Notebook: changes to a nanobody against a bacterial ACT domain-containing protein

The target was an ACT domain-containing protein from an Alphaproteobacteria bacterium; the sequence used may be only one domain of it. All structures and all outcomes here, whether gains, losses or ties, were computed estimates, and nothing was measured.

Target sequence: MSQFAATVADDNSPATSCFFVHARAEAGVIPRVLELFAKRGLVPTAWRSATSGPDHAMLTIDIRMRGLGSEATDYIAACLRQIVNVEAVLTTQVNATG
Starting nanobody: QVQLVESGGGLVQAGGSLRLSCTASGRTFSISVFAWFRQAPGKEREFLATVRWSTGRTYYMDSVKGRFTISRDKGKNTVYLQMDSLKPEDTAVYYCTALDLLPGPKQYWGQGTQVTVSS

Computed backbone of the complex, before any changes:
């Protein structure tokens, strides 16, 4: 068992982590974001993506993940910020949502 | 460390306008992004708009696009949210947040400013 547990979901946490990803609307962004979750054994509990702005050049991805602590949330956000064409990642934690 | 102070909230009639301000102080040279969120009573905090500090590029929630405008004044370390055509459902506490990248990424929040829109 790794001493680094930041990517493992904590089932005892009622909180939902929300990730707001802002990126250039380039075809590879969504797959790279999904792979980041997949390779950590995480399945987002909700996902919404949309293009916006002139010529649909901007991409927003709203991601929800139950059971992450704040340390794991910050770690995942930092990883997301390293993805090519991702320009910002903001997070919040909310009470559990249905 | 970074401190954020929101101002400009208040009571306004439906159809009216308000401009919120968020001023950053402290070690602010590596802030990369500012954003506005809001939280209405009994609801979860929701994203509204973001601005990338270096470029001025903006991203908006679809529900506020065309009514709300985020902007920045680099000289004052201040970000604004211009809110037009306000509706009672815009009633909420509005929060400014900033992402500071150095020495490692950290997201700071203001204490919030109340906006109340009467019908």

Residues were numbered sequentially along each chain, not by an antibody scheme. In its modelled pose the starting nanobody lay mostly against target strands. From the binder's framework, Phe37 and Phe47 rested on target Phe20, with Phe37 also reaching Leu90 and Phe47 reaching His22. Binder Glu44 formed a salt bridge with target Arg64, and Trp109 covered Thr92. In CDR1, Val33 contacted Ala88 and Leu90. In CDR2, Thr50 met His22 and Leu90, Arg52 lay along Glu87, Arg57 formed a salt bridge with Glu87, and Tyr59 sat over His22 and Met58 while hydrogen-bonding to Glu87 and the backbone of Ala23. In CDR3, Leu99 contacted Arg81, and Gln107 touched Leu90 and hydrogen-bonded to both the side chain and the backbone of Thr91. Each change below was made to the working design, meaning the best predicted so far.

1. The first variant was p.Val33Ala + p.Pro105Asp, in CDR1 and CDR3. So, this variant versus the working design: they were predicted to bind about the same. Val33 had touched target Ala88 and Leu90, and Ala33 kept no lasting contact. Pro105 had only grazed Arg81, whereas Asp105 formed a salt bridge with it and also met Ala78. Binder Ala35 newly reached Leu90. Gains and losses may have offset each other, though the pair cannot be separated. The working design was unchanged.

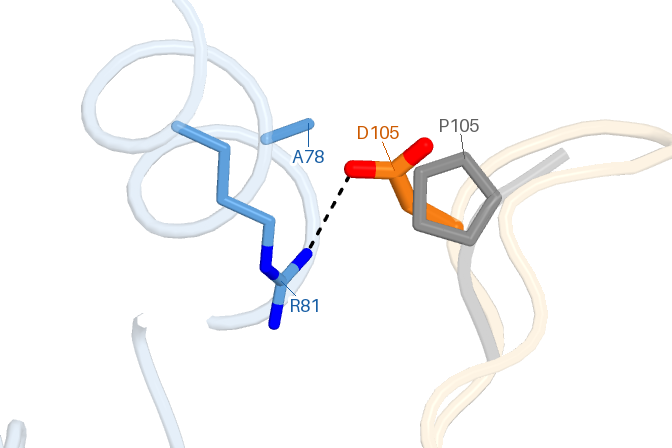
p.Pro105Asp with target residues Ala78 and Arg81; the old side chain is gray, the new one orange and the target's residues blue. Here and below, any dashes link polar atoms that lie close in one sampled model; the description keeps to bonds found in a majority of the models.

2. The next variant was p.Tyr59Arg + p.Pro105Leu. Computationally, the binder carrying both changes bound far less favorably than the working design. In CDR2, Tyr59 had covered target His22 and Met58 and hydrogen-bonded to Glu87 and the backbone of Ala23; Arg59 kept only the contact with His22. Leu105 brushed Arg81 no more firmly than proline had. The loss of the aromatic ring and its hydrogen bonds is a likely reason, but the two changes were made together. Neither was kept.

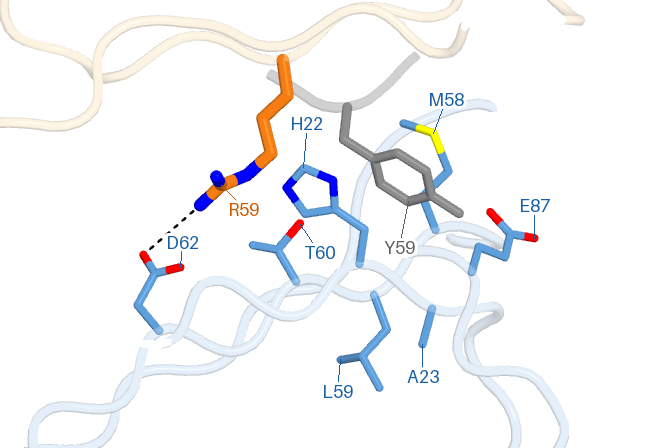
p.Tyr59Arg with target residues His22, Ala23, Met58, Leu59, Thr60, Asp62 and Glu87.

3. Here the single change was p.Arg57His, in CDR2. With it made, the binder was predicted to bind the target far worse. Arg57 had lain against target Met58 and Glu87 and formed a salt bridge with Glu87, despite having the like-charged Arg24 nearby. His57 kept only Met58, and the neighboring binder Tyr59 lost its hydrogen bond to Glu87. Histidine carries a full positive charge much less reliably than arginine, which probably left Glu87 poorly answered. Arg57 stayed.

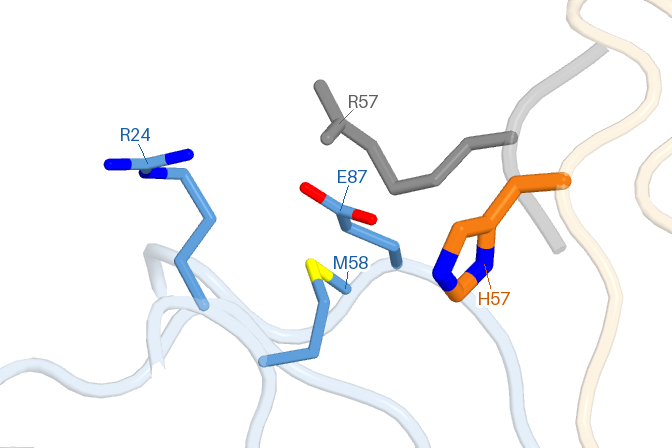
p.Arg57His with target residues Arg24, Met58 and Glu87.

4. The variant p.Arg52Tyr + p.Thr58Leu altered two CDR2 positions. So, this variant versus the working design: it was predicted to bind more weakly. Tyr52 still lay along target Glu87 and added a hydrogen bond to it, while Leu58 lost the light touch that Thr58 had made on Met58. Elsewhere, Arg57 no longer lay against Glu87 and Val33 lost Ala88. The new hydrogen bond evidently did not make up for the rest, and the pair leaves the blame unassigned. Both changes were dropped.

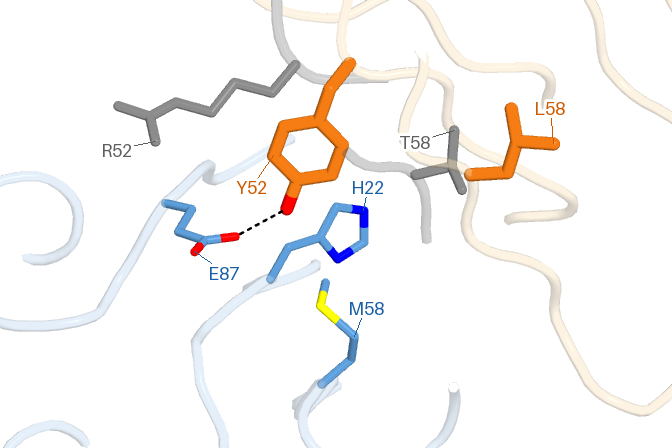
p.Arg52Tyr + p.Thr58Leu with target residues His22, Met58 and Glu87.

5. Position 59 was changed again in p.Tyr59Asp + p.Pro105Tyr. Computationally, the binder carrying both bound far less favorably than the working design. The modelling gave no dependable placement, so the new contacts cannot be read. Tyr59 had supplied an aromatic surface for target His22 and Met58 and a hydrogen bond to Glu87. Aspartate has no ring and would bring negative charge toward a glutamate, a plausible cause, though Tyr105 may have contributed. The working design stood.

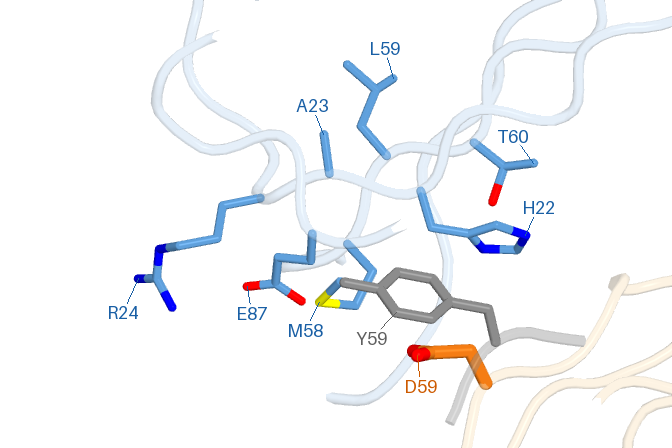
p.Tyr59Asp with target residues His22, Ala23, Arg24, Met58, Leu59, Thr60 and Glu87.

6. The change p.Arg52Val was made alone in CDR2. With it, the binder was predicted to bind the target far better. Arg52 had lain along target Glu87; Val52 only grazed that residue, while binder Tyr59 gained contact with Leu59. The contacts do not account for so large a gain. One inference is that a small, uncharged side chain suits this spot better than a long one. Val52 was carried forward, and this variant became the working design.

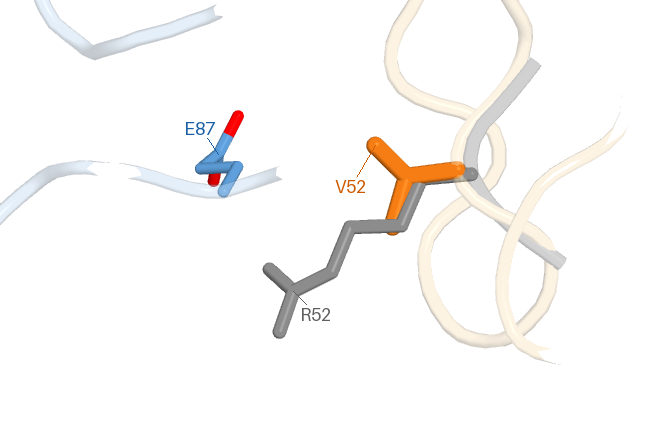
p.Arg52Val with target residue Glu87.

7. The change p.Gln107Met, in CDR3, came next. So, the p.Gln107Met variant versus the working design: it was predicted to bind more weakly. Gln107 had touched target Leu90 and hydrogen-bonded to the side chain and backbone of Thr91. Met107 kept Leu90 but neither hydrogen bond. Some contacts appeared elsewhere, including Phe47 on Thr60, while others went, including Leu99 on Arg81. Methionine's side chain is a poor hydrogen-bonding partner, which probably explains the drop. Gln107 was retained.

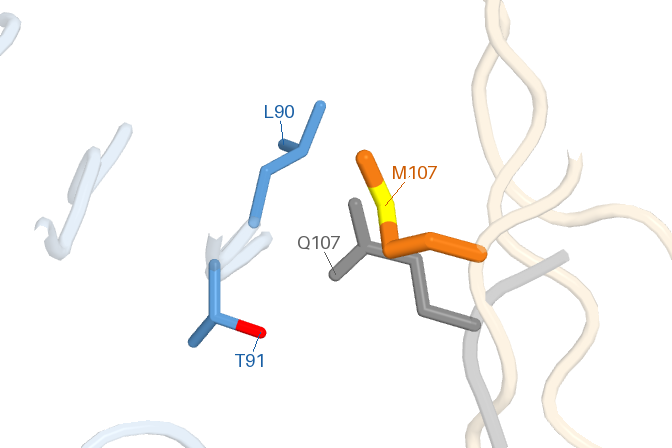
p.Gln107Met with target residues Leu90 and Thr91.

8. The change p.Tyr59Asn tested position 59 by itself. Computationally, the binder carrying it bound far less favorably than the working design. Tyr59 now covered target His22, Ala23, Met58 and Leu59 and hydrogen-bonded to Glu87. Asn59 formed new hydrogen bonds to His22, Ser52 and Thr60, yet of the surfaces tyrosine had covered it kept only His22. More hydrogen bonds did not rescue it, which suggests that the broad aromatic side chain matters here. Tyr59 remained.

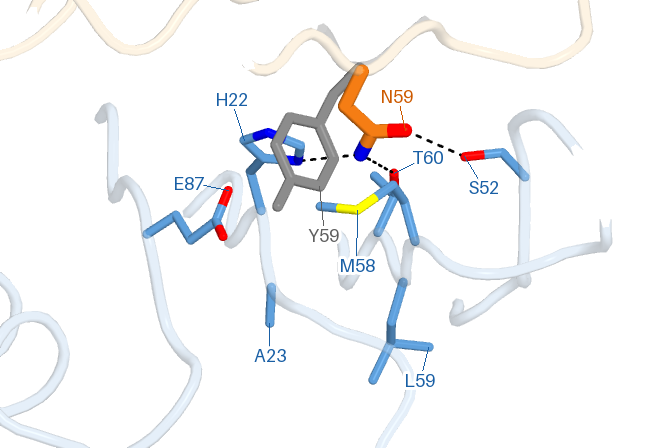
p.Tyr59Asn with target residues His22, Ala23, Ser52, Met58, Leu59, Thr60 and Glu87.

9. The variant p.Val52Ile + p.Gln107Gly joined a CDR2 change to a CDR3 one. With both made, the binder was predicted to bind the target far worse. Ile52 rested more firmly on target Glu87 than Val52 had, but Gly107 held nothing steadily, giving up Leu90 and both hydrogen bonds to Thr91. Glycine has no side chain with which to make them, a likely part of the loss; the share due to Ile52 is unknown. Neither change was kept.

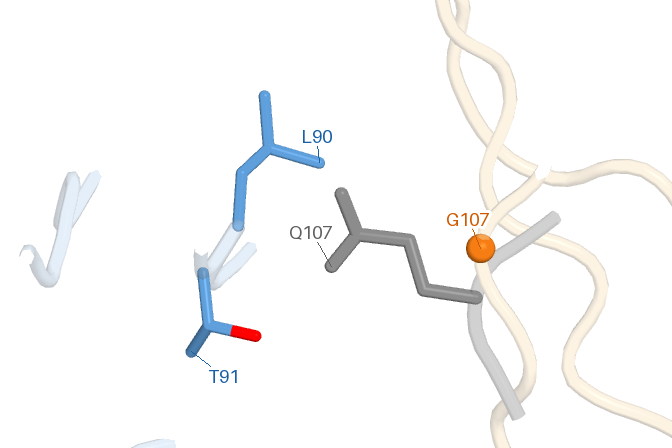
p.Gln107Gly with target residues Leu90 and Thr91.

10. The variant p.Phe29Ser + p.Val33Ala altered two CDR1 positions. So, this variant versus the working design: it was predicted to bind better. Neither Phe29 nor Ser29 made a lasting target contact. Val33 had met target Ala88 and Leu90, while Ala33 only skimmed Ala88. Meanwhile, Tyr60 reached Ser52, Met61 reached Thr60 and Leu99 reached Leu90. The smaller side chains may have let the binder settle more closely, but the gain cannot be assigned to either one. Both were carried forward with Val52.

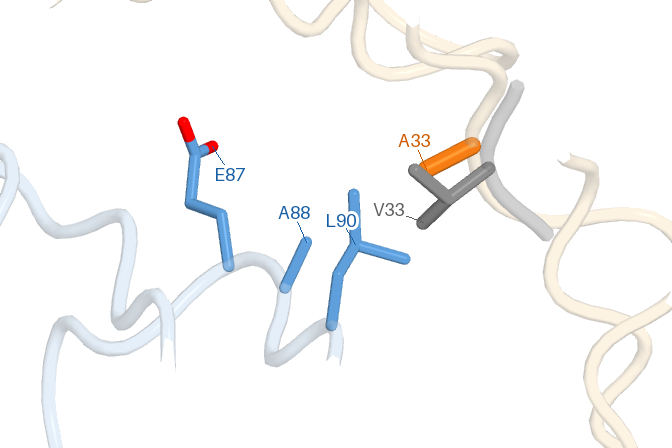
p.Val33Ala with target residues Glu87, Ala88 and Leu90.

11. Two CDR3 positions changed in p.Leu101Phe + p.Gln107Leu. Computationally, the binder carrying both bound far less favorably than the working design. No trustworthy pose emerged, so only the old contacts are informative: Leu101 had lightly touched target Arg81, and Gln107 had met Leu90 and hydrogen-bonded twice to Thr91. Leucine cannot form those side-chain hydrogen bonds, which may explain part of the loss. Phe101 could also have contributed. The working design was unchanged.

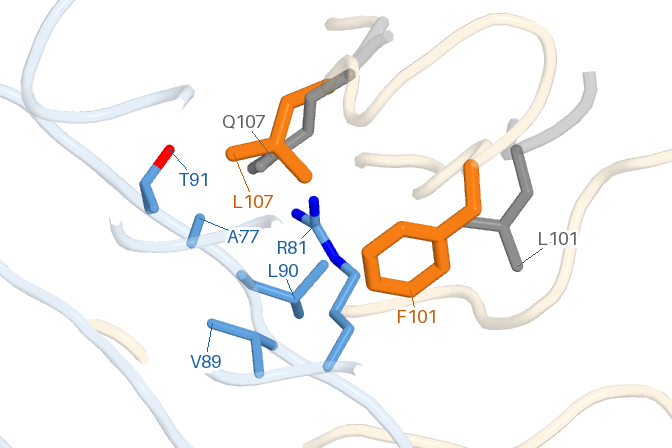
p.Leu101Phe + p.Gln107Leu, laid onto the earlier design's pose, with target residues Ala77, Arg81, Val89, Leu90 and Thr91.

12. The variant p.Thr50Asp + p.Arg57Asp put two acids into CDR2. With both made, the binder was predicted to bind the target far worse, and its placement could not be trusted. Thr50 had hydrogen-bonded to target His22 and rested on Leu90; Arg57 had formed the salt bridge with Glu87. Aspartate at 57 would swap attraction to Glu87 for repulsion, a probable contributor, though the two changes were not separated. Thr50 and Arg57 stayed.

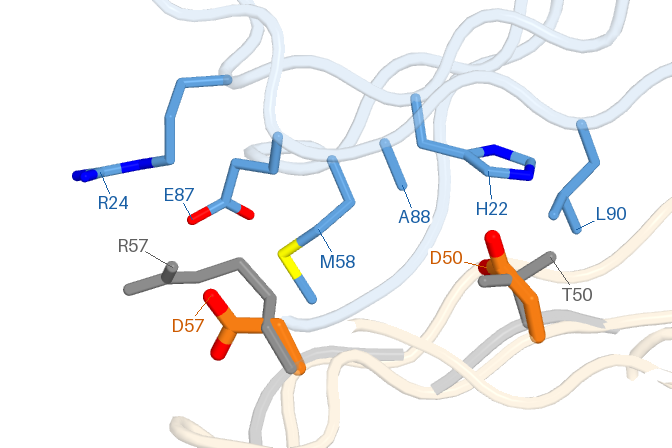
p.Thr50Asp + p.Arg57Asp, laid onto the earlier design's pose, with target residues His22, Arg24, Met58, Glu87, Ala88 and Leu90.

13. The change p.Thr50Ile was made alone. So, the p.Thr50Ile variant versus the working design: it was predicted to bind far more weakly. Ile50 still touched target His22 and Leu90 but lost threonine's hydrogen bond to His22. Binder Tyr60 also left Ser52, and Met61 left Arg48 and Thr60. Isoleucine is bulkier and has no hydroxyl, so the lost polar contact is a reasonable, if partial, explanation. Thr50 was kept.

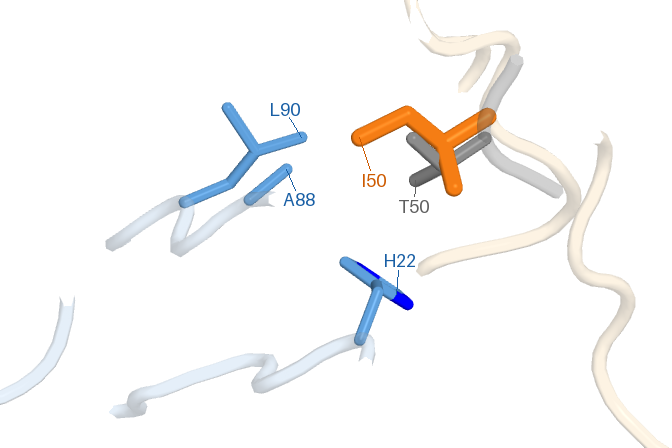
p.Thr50Ile with target residues His22, Ala88 and Leu90.

14. The change p.Ala33Phe returned to CDR1. Computationally, the binder carrying it bound far less favorably than the working design. Ala33 had only skimmed target Ala88, and with Phe33 the modelling found no reliable pose. Phenylalanine is much larger than alanine or the original valine, so crowding is the likely cause. Ala33 remained.

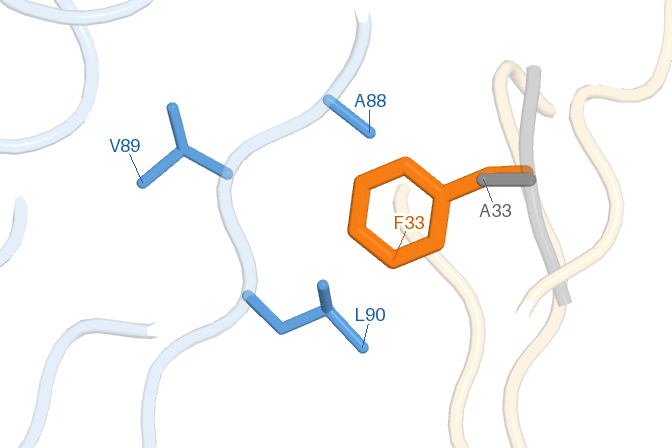
p.Ala33Phe with target residues Ala88, Val89 and Leu90.

15. The change p.Leu99Val trimmed a CDR3 side chain. With it made, the binder was predicted to bind the target about equally well. Leu99 had contacted target Arg81 and Leu90; Val99 kept Arg81 alone. Binder Ala35 and Phe37 took up contact with Leu90, while Tyr59 gave up Ala23 and Leu59 but gained a hydrogen bond to the backbone of Ala23. Since both residues are greasy and similar in size, a small effect is unsurprising. Leu99 stayed.

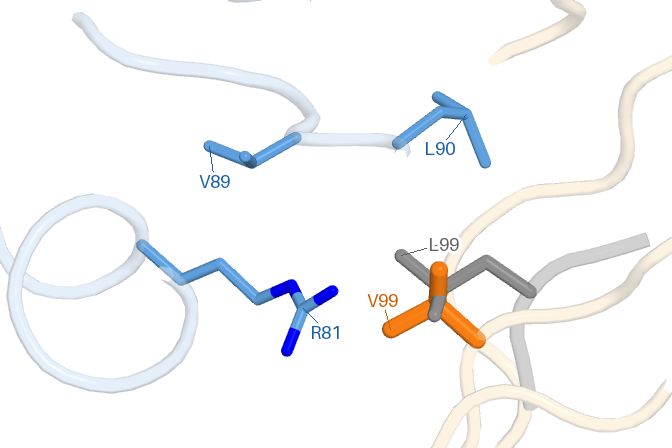
p.Leu99Val with target residues Arg81, Val89 and Leu90.

16. The variant p.Arg57Tyr + p.Tyr59Asp changed two CDR2 neighbors. So, this variant versus the working design: it was predicted to bind far more weakly, with no pose clear enough to interpret. Arg57 had paired with target Glu87, and Tyr59 had covered His22, Ala23, Met58 and Leu59 while hydrogen-bonding to Glu87. The pair removes the positive charge facing Glu87 and adds a negative one nearby, which plausibly hurt. Neither was kept.

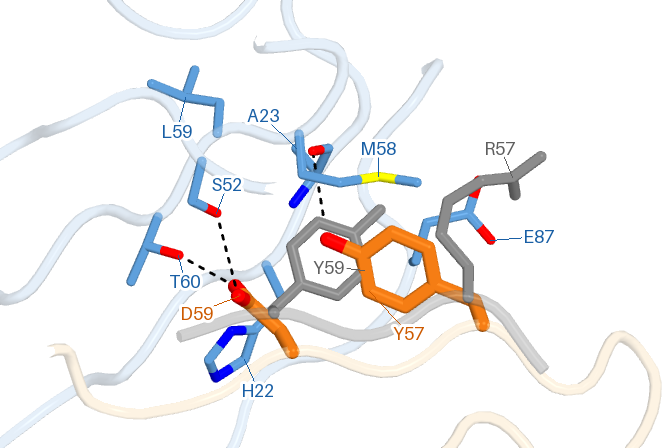
p.Arg57Tyr + p.Tyr59Asp with target residues His22, Ala23, Ser52, Met58, Leu59, Thr60 and Glu87.

17. The change p.Gln107Phe was made alone in CDR3. Computationally, the binder carrying it bound far less favorably than the working design. Gln107 had touched target Leu90 and hydrogen-bonded to Thr91's side chain and backbone; with Phe107 no credible pose was found. Phenylalanine is bulky and cannot form those side-chain hydrogen bonds, which probably counted against it. Gln107 was retained.

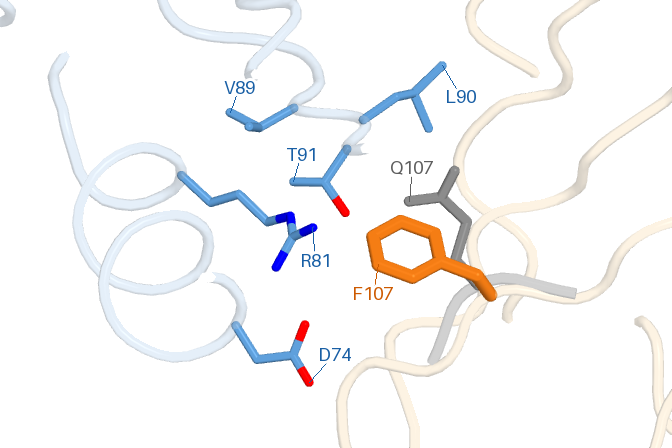
p.Gln107Phe, laid onto the earlier design's pose, with target residues Asp74, Arg81, Val89, Leu90 and Thr91.

The best design overall was therefore the variant from paragraph 10, the starting nanobody with p.Phe29Ser + p.Val33Ala + p.Arg52Val. It was predicted to bind far better than the start.

Final design: QVQLVESGGGLVQAGGSLRLSCTASGRTSSISAFAWFRQAPGKEREFLATVVWSTGRTYYMDSVKGRFTISRDKGKNTVYLQMDSLKPEDTAVYYCTALDLLPGPKQYWGQGTQVTVSS

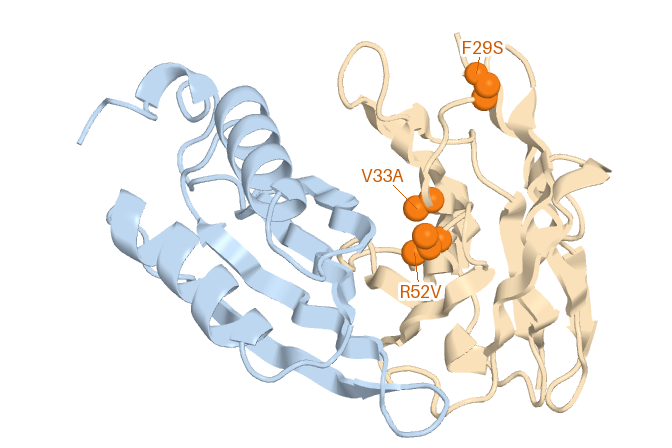
The whole final complex, with the target pale blue, the binder pale orange and the side chains that differ from the start shown as orange spheres.

What this target wants from a binder, as far as these predictions go, is a mix of aromatic, charged and polar side chains against its strands. They favor tyrosine at binder position 59, where it covers target His22 and Met58 and hydrogen-bonds to Glu87; asparagine alone was far worse there, and arginine and aspartate fared badly in combinations. They favor arginine at 57 to pair with Glu87, since even histidine cost a great deal. Position 107 calls for glutamine, whose side chain can hydrogen-bond to Thr91; methionine and phenylalanine each lost ground alone, as did glycine and leucine alongside other changes. Threonine suits 50, near His22 and Leu90, better than isoleucine.

Small side chains look best in two places. Valine at 52 was a large predicted gain over arginine, while tyrosine and isoleucine there were tried only with other changes and remain less certain. At 33, alanine was tolerated and phenylalanine was not; whether alanine itself helps is unresolved, because it always came with a partner. Position 99 accepts leucine or valine. An added salt bridge to Arg81 from position 105 brought no clear benefit. Phe37, Glu44, Phe47 and Trp109 were never varied, so their contacts suggest keeping them but do not prove their worth. Above all, the predictions advise against bulk at 33, acids facing Glu87, and trading the hydrogen bonds to Thr91 for grease.